Mutational analysis of a minibinder against a Pyramidobacter DUF559 domain-containing protein

Target sequence: MLKNDFAKSISKNTDESFELEFAFAAPERRWRADIAFPRVKVAVEIDGGTWTLGRHNRPGSVLKDMEKGNGYATRGWLVFHAPWEWIEDGEKVSELKEAVCKAIEKRQIEIFYGLGR

Starting binder sequence: KSMELFQAAMEAKDIVEDSPLSYAKKIPIIKKIIDALKEKLATAKEEFDRKEIKLIINIFKRFLSETIRKLKKEEAQ

Predicted complex (target, then binder):
Amino acid sequence: MLKNDFAKSISKNTDESFELEFAFAAPERRWRADIAFPRVKVAVEIDGGTWTLGRHNRPGSVLKDMEKGNGYATRGWLVFHAPWEWIEDGEKVSELKEAVCKAIEKRQIEIFYGLGR
Amino acid sequence: KSMELFQAAMEAKDIVEDSPLSYAKKIPIIKKIIDALKEKLATAKEEFDRKEIKLIINIFKRFLSETIRKLKKEEAQ
Repeated sequence: MLKNDFAKSISKNTDESFELEFAFAAPERRWRADIAFPRVKVAVEIDGGTWTLGRHNRPGSVLKDMEKGNGYATRGWLVFHAPWEWIEDGEKVSELKEAVCKAIEKRQIEIFYGLGR
Repeated sequence: KSMELFQAAMEAKDIVEDSPLSYAKKIPIIKKIIDALKEKLATAKEEFDRKEIKLIINIFKRFLSETIRKLKKEEAQ
């Protein structure tokens, strides 16, 4: 699965464990992160087609996205969003991977030295 | 002084990254730094020191990968 291969690549490059479909807000909410690195609280959401023509005007979906985003924020998560098309694009996937790896690295440093609480 | 090694490593990384050397010439230098860090890891006994060195090695492995990618992109143009 492309999602799994993407997460494995990041895990190998950062030596950070990941989980797919991670329930970051259980039991309070049923929200799931597509890809999560729970120790460093970094997540990647892959949003299939939602941003191409689906405006913020879809009934209820924008408000639910905002609630989930706030749920991440209040729990200390750093979240990356990418359309499915980027995961299949070699250049875009490399740019996203690099950005996520840098974020994980920064949090690894902060955790190791007791910084950034 | 738990951060002295980290700071020295980051200074070395900045020197290599900012140098006027080509990517092709930077790559073996980065590899030598990684090898030196691996030798340091082999003799490190304290768990904090070992974890610190492993973290720094991972930073330099990513730096190496980025430099290799830049070289390949430059050669493709």

The site on this DUF559 protein is largely helical, running from acidic Glu98 and Glu105 to a hydrophobic patch of Ile109, Phe112 and Tyr113, with Asp15 on a nearby loop. The 77-residue binder faces it mainly with its third helix. All structures and binding outcomes here are computed, not measured. Each round mutates the best binder so far, called the parent.

Round 1. Phe6Tyr+Ile33Thr+Lys54Arg leaves predicted affinity essentially unchanged, and the parent stays. In the binder's first helix, Tyr6 rests against target Ile109 and Tyr113 as phenylalanine does, while positions 33 and 54 make no lasting contact. Binder Leu55 gains packing with target Gln108, and binder Asn58 a hydrogen bond to target Asp15, without evident benefit.

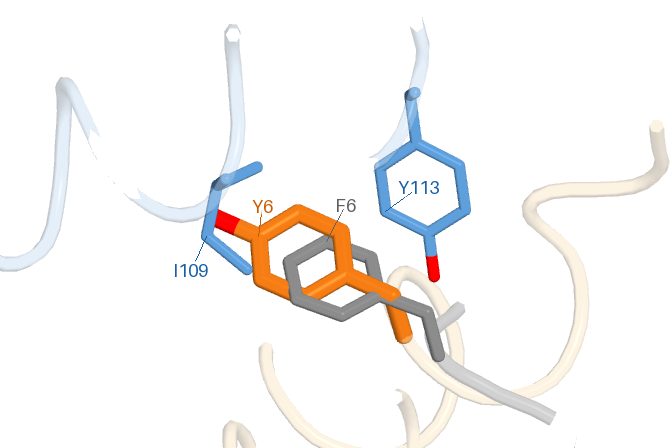
Phe6Tyr beside target Ile109 and Tyr113, with the old side chain gray, the new one orange and target residues blue. These views use one predicted model apiece and draw its polar contacts as dashes; only those that persist from model to model count as bonds in the text.

Round 2. With Glu52Arg+Glu66Met, the modelled interface deteriorates sharply and no reliable pose emerges. The parent's Glu52 lies against target Phe112 and Tyr113 and hydrogen-bonds to the latter. Arginine cannot accept that bond, which may outweigh any relief from removing binder Glu66's charge near target Glu98.

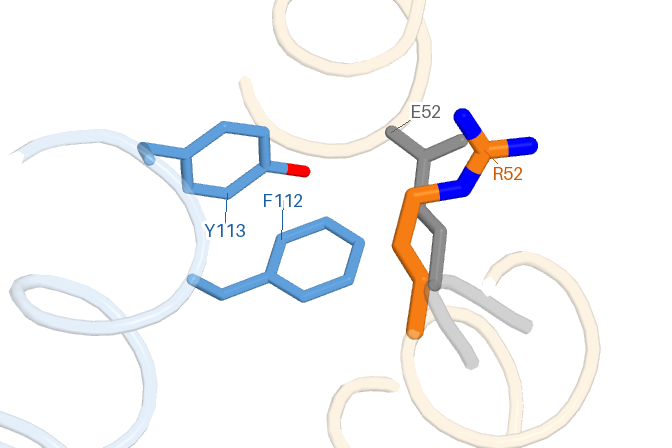
Glu52Arg beside target Phe112 and Tyr113.

Round 3. Met3Tyr+Ile59Asn+Arg62Pro is predicted to be severely damaging, leaving the binding mode unresolved. In the parent, Met3 touches target Tyr113, Ile59 meets target Glu105 and Ile109, and Arg62 forms a salt bridge with that glutamate. Proline removes the charge and probably distorts the third helix, while asparagine makes a nonpolar contact polar.

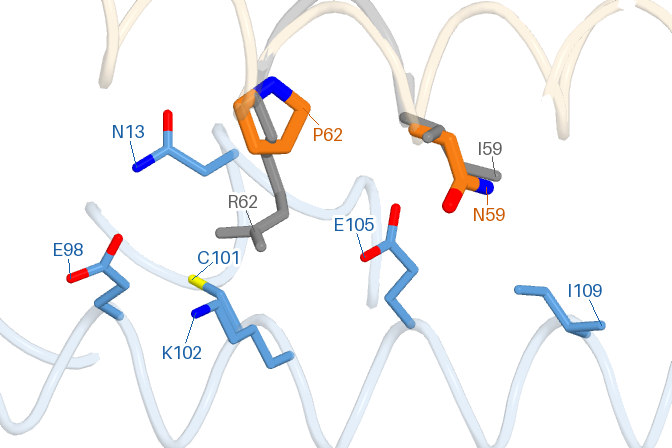
Arg62Pro and Ile59Asn, overlaid on the parent's pose, near target Cys101, Glu105 and Ile109.

Round 4. Predicted affinity is lower for Lys40Leu+Ile59Leu+Glu66Arg. Leu59 still meets target Glu105 but loses Ile109, suggesting that side-chain branching matters here. Arg66 turns a repulsion with target Glu98 into a salt bridge, yet this does not rescue the combination. Position 40 makes no stable contact.

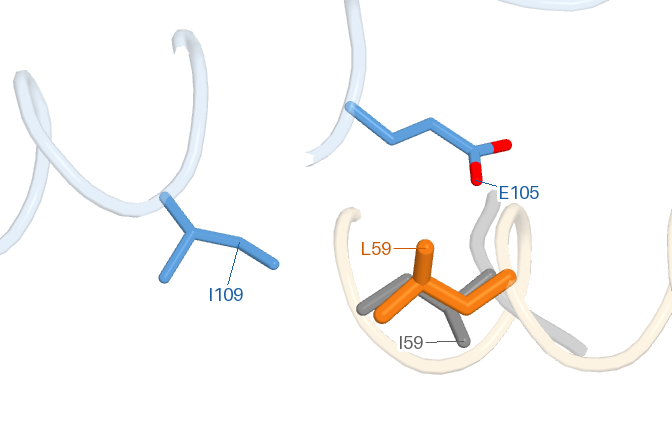
Ile59Leu beside target Glu105 and Ile109.

Round 5. Phe6Leu+Leu55Gln+Asn58Tyr gives much lower predicted affinity and no dependable pose. The parent's Phe6 and Leu55 together cover target Ile109, Phe112 and Tyr113, so shrinking one and making the other polar plausibly weakens that cover. Tyrosine also adds bulk where Asn58 only grazes target Thr14 and Asp15.

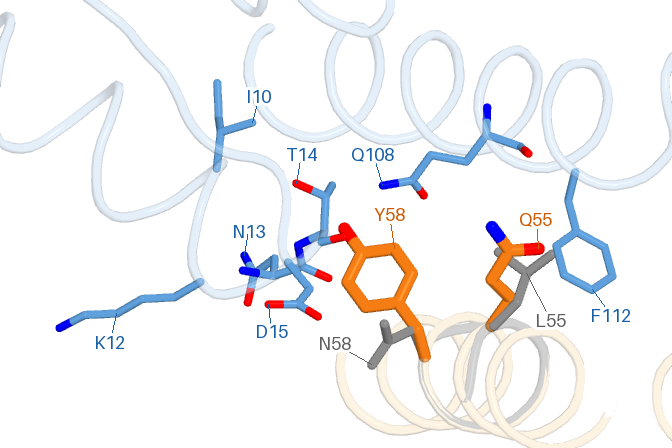
Leu55Gln and Asn58Tyr, overlaid on the parent's pose, near target Thr14, Asp15, Gln108 and Phe112.

Round 6. The modelled interface improves with Phe6Tyr+Gln7Leu+Glu39Ala, which becomes the parent. Tyr6 keeps target Ile109 and Tyr113, the two added contacts of round 1 reappear, and binder Glu66 now lies against target Glu98. Since round 1 also includes Tyr6, the difference may come from Leu7 or Ala39. Neither steadily touches the target, but both favor helices and could stabilize the binder.

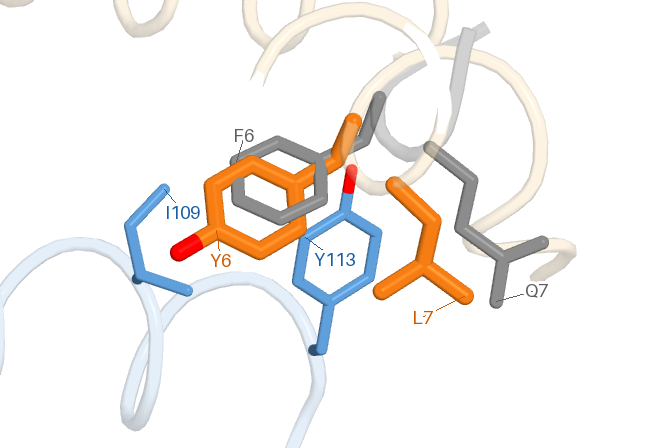
Phe6Tyr and Gln7Leu, shown with target Ile109 and Tyr113.

Round 7. Phe48Glu+Glu52Leu+Leu55Trp is predicted to be highly damaging, and the binder cannot be placed reliably. All three parent residues contact target Phe112. The mutations exchange an aromatic ring for a charge, remove the hydrogen bond to target Tyr113 and insert a bulky indole; any of these could disrupt the patch.

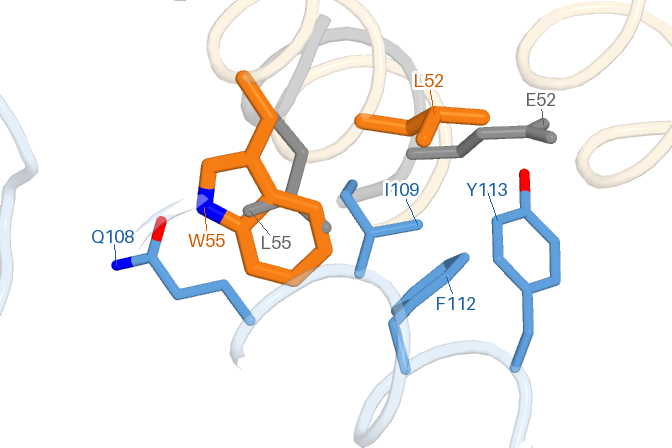
Leu55Trp and Glu52Leu beside target Gln108, Ile109, Phe112 and Tyr113.

Round 8. Glu4Ala+Lys51Ile+Lys70Ala has higher predicted affinity and is carried forward. Only position 51 steadily contacts the target, and isoleucine plausibly suits the ring of Phe112 better than lysine does. Target Glu98 changes partners, gaining a salt bridge from binder Arg62 and a hydrogen bond from Ser65 while losing Glu66 and Arg69. Binder Ile59 loses target Glu105. No single mutation can be credited.

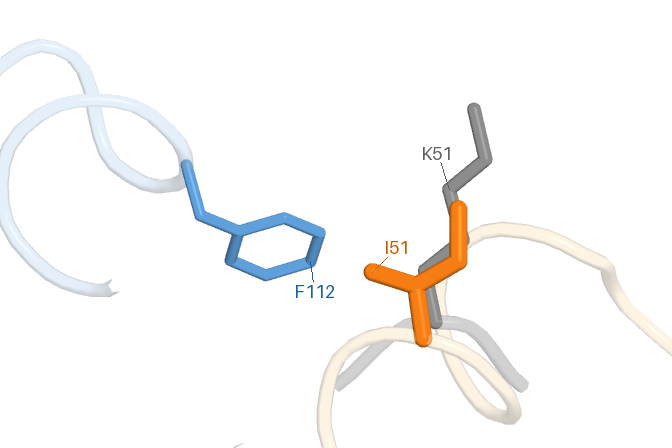
Lys51Ile beside target Phe112.

Round 9. For Ile59Val+Arg62Glu, predicted affinity is far lower and the pose is uncertain. The parent's Arg62 bridges target Glu98 and Glu105, so a glutamate there would face repulsion from both. Valine also shortens the side chain that meets target Ile109.

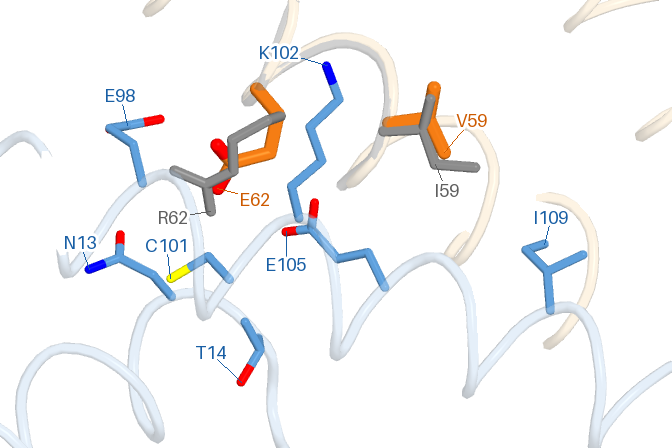
Arg62Glu and Ile59Val, overlaid on the parent's pose, near target Glu98, Glu105 and Ile109.

Round 10. Met3Gln+Glu52Asp+Arg69Lys causes the modelled interface to deteriorate greatly, with no trustworthy pose. Charges are conserved, but aspartate may be too short to reach target Tyr113, and glutamine offers that ring a more polar partner than methionine. Lysine may also fail to reproduce Arg69's salt bridge with target Glu95.

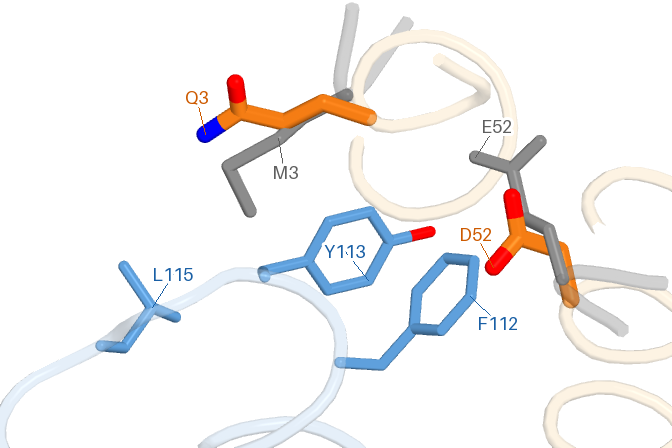
Glu52Asp and Met3Gln beside target Phe112, Tyr113 and Leu115.

Round 11. Glu52Lys+Arg62Phe+Ser65Leu is predicted to be very damaging and yields no convincing complex. Phenylalanine and leucine cannot replace the parent's polar contacts with target Glu98 and Glu105. Lysine, like the arginine of round 2, cannot accept a hydrogen bond from target Tyr113.

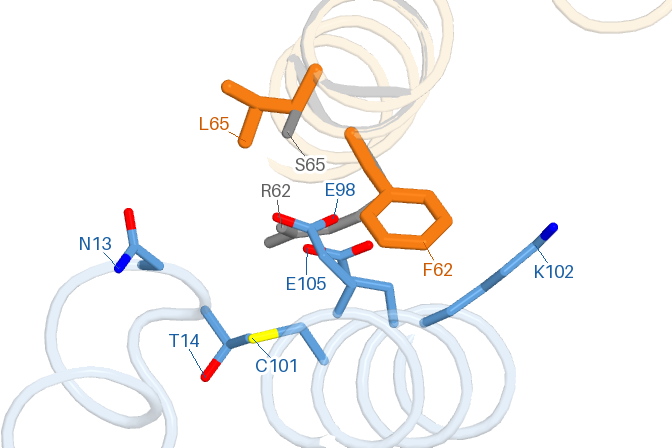
Arg62Phe and Ser65Leu, overlaid on the parent's pose, near target Glu98, Cys101 and Glu105.

Round 12. Predicted affinity is much lower with Met3Trp+Ile51Leu+Leu55Gln, and the binder's placement is unclear. Glutamine again replaces the leucine that contacts target Gln108, Ile109 and Phe112, a likely cost on this mostly nonpolar surface. Tryptophan's bulk near target Tyr113, or the altered branching at position 51, may contribute.

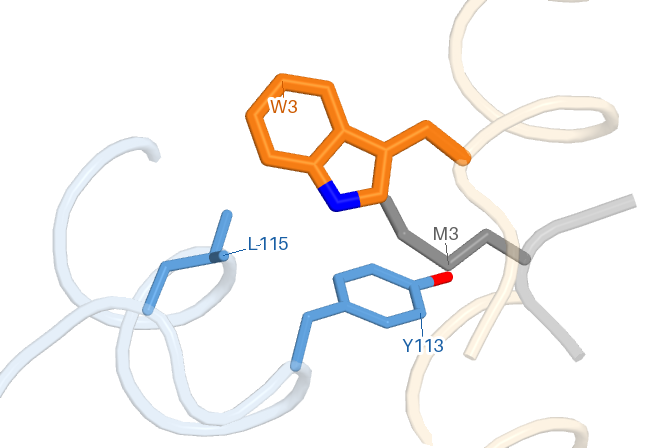
Met3Trp beside target Tyr113 and Leu115.

Round 13. Under Ile51Leu+Asn58Gln+Arg62Tyr, the modelled interface deteriorates markedly. Leu51 retains target Phe112, and Gln58 trades the hydrogen bond to target Asp15 for bonds to the backbone of Lys12 and Asn13. Tyr62 lies against target Asn13 and Cys101 but forfeits both of arginine's salt bridges. Binder Ser65, Glu66 and Arg69 also lose polar contacts, and the added packing apparently cannot compensate.

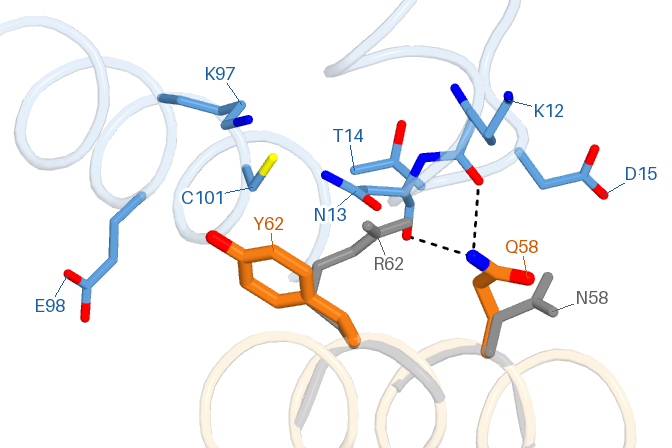
Arg62Tyr and Asn58Gln, with the parent overlaid on the new pose, near target Lys12, Asn13, Asp15 and Cys101.

Round 14. Glu52Met+Asn58Tyr+Arg62Ile is predicted to be severely damaging, with no settled pose. The mutations remove the side chains that bond to target Tyr113, Asp15, Glu98 and Glu105. More hydrophobic replacements seem poorly matched to these polar groups.

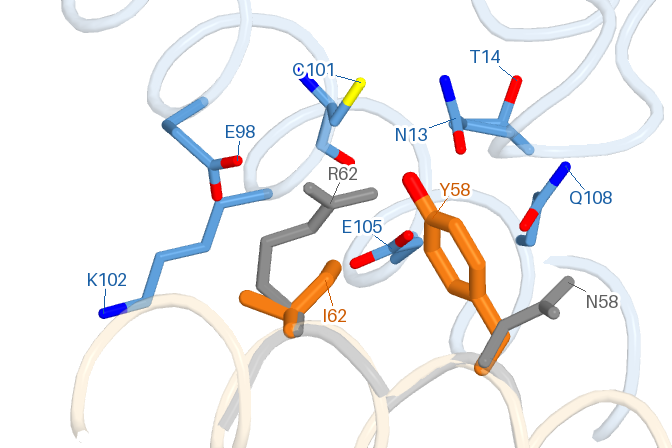
Arg62Ile and Asn58Tyr, overlaid on the parent's pose, near target Thr14, Glu98 and Glu105.

Round 15. Ala8Ser+Ala39Glu+Ile51Met has lower predicted affinity. Met51 still meets target Phe112, but binder Arg62 and Ser65 release target Glu98, which pairs with Arg69 instead. Positions 8 and 39 make no stable contact, so losing two helix-favoring alanines may matter as much as the more flexible methionine.

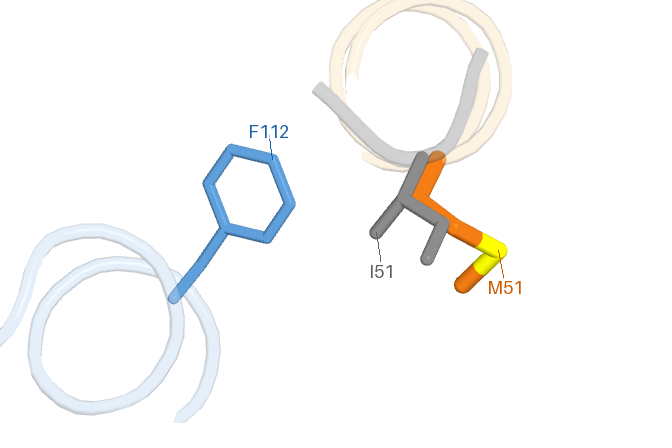
Ile51Met beside target Phe112.

Round 16. Lys25Gln+Lys54Arg is predicted to be advantageous and becomes the parent. Arg54 forms a salt bridge with target Asp15 that lysine does not, while position 25 stays off the interface. Binder Met3 gains target Leu115, Ile59 regains target Glu105, and Arg62 shifts toward target Lys102 as it and Ser65 leave Glu98. The new bridge plausibly helps, although Arg54 forms none in round 1, so its value may depend on context.

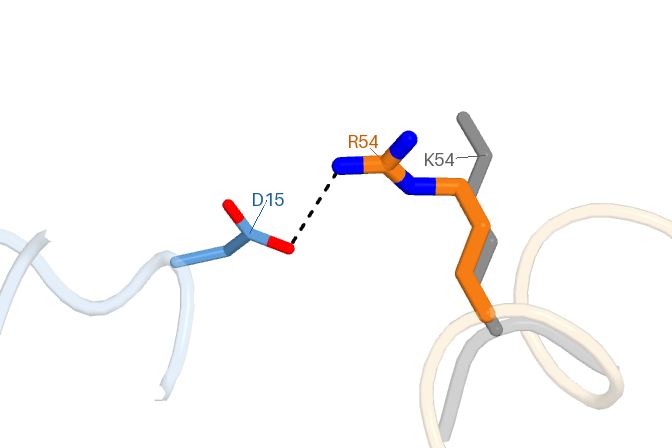
Lys54Arg beside target Asp15.

Round 17. Lys1Glu+Asn58Ala+Arg62Lys brings far lower predicted affinity and no credible pose. Alanine removes the hydrogen bond to target Asp15. Lysine keeps the charge facing target Glu105 but lacks arginine's reach and broad guanidinium group, so charge alone may not suffice. The parent's Lys1 has no lasting target contact.

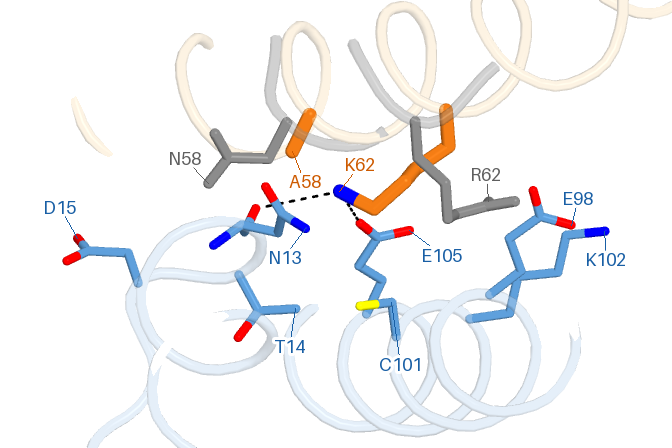
Arg62Lys and Asn58Ala near target Asp15, Lys102 and Glu105.

Round 18. The modelled interface deteriorates strongly with Lys1Pro+Met3Ala+Glu66Arg. Ala3 keeps target Tyr113 but no longer reaches Leu115, binder Arg69 loses target Ser94, and Pro1 makes no stable contact. As in round 4, Arg66 pairs with target Glu98 in a variant that fares worse, so an extra salt bridge is no assurance of improvement.

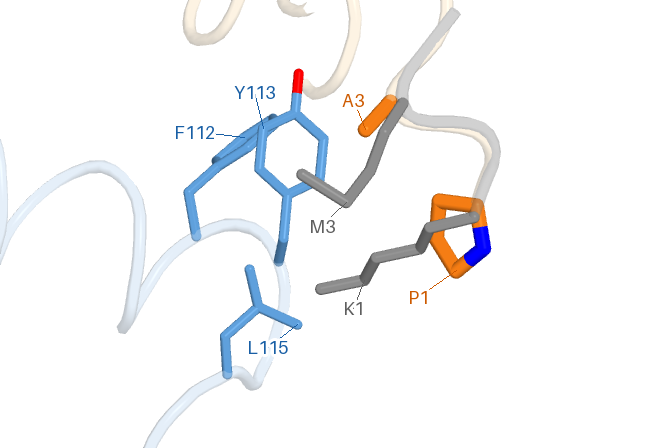
Met3Ala and Lys1Pro, shown with target Phe112, Tyr113 and Leu115.

Round 19. Ala8Ser+Lys72Arg is predicted to be damaging. Neither position steadily touches the target, so contacts do not explain the result. Ala8Ser also occurs in round 15, and serine's weaker helix preference is a possible shared cause.

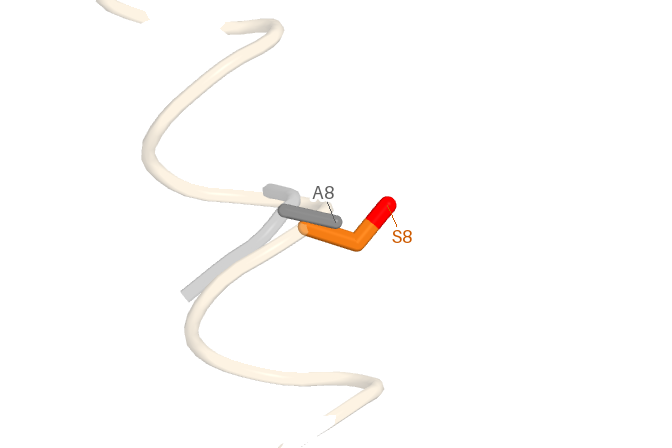
Ala8Ser, with no target residue close enough to be drawn.

The best design is that of round 16, carrying Glu4Ala+Phe6Tyr+Gln7Leu+Lys25Gln+Glu39Ala+Lys51Ile+Lys54Arg+Lys70Ala. Its interface is modelled with confidence, and its predicted affinity is much higher than at the start.

Final binder sequence: KSMALYLAAMEAKDIVEDSPLSYAQKIPIIKKIIDALKAKLATAKEEFDRIEIRLIINIFKRFLSETIRALKKEEAQ

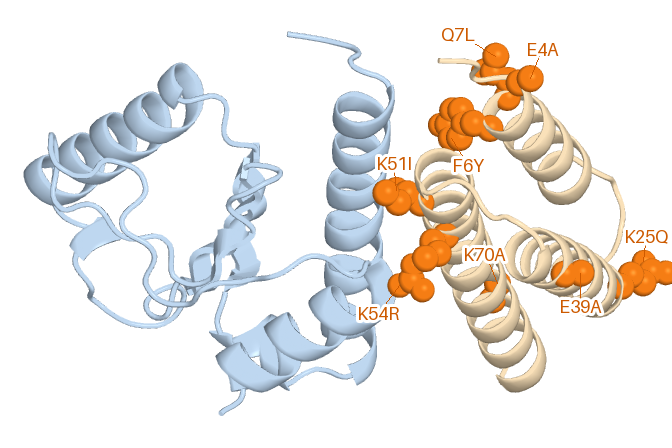
The final complex, with the target pale blue, the binder pale orange and side chains that differ from the start as orange spheres.

The predictions favor covering the target's Ile109, Phe112, Tyr113 and Leu115 with nonpolar or aromatic side chains: binder Met3, Tyr6, Phe48, Ile51 and Leu55, flanked by Ile59. Within this patch, they favor Glu52, which hydrogen-bonds to target Tyr113. On the polar side, they favor binder Arg54 and Asn58 at target Asp15, and Arg62 at target Glu105. Binder Arg69 and Lys73 add salt bridges to target Glu91, with Arg69 also reaching Glu98. Away from the interface, helix-favoring residues may help.

Every variant altering binder position 3, 52, 55, 58 or 62 fares far worse in the predictions, even with conservative replacements, although these mutations always come in combination. The predictions argue against making the hydrophobic contacts polar, adding bulk among them, or replacing the hydrogen-bonding and salt-bridging residues with nonpolar ones. They also give no support to reversing Glu66's charge merely because it sits near target Glu98.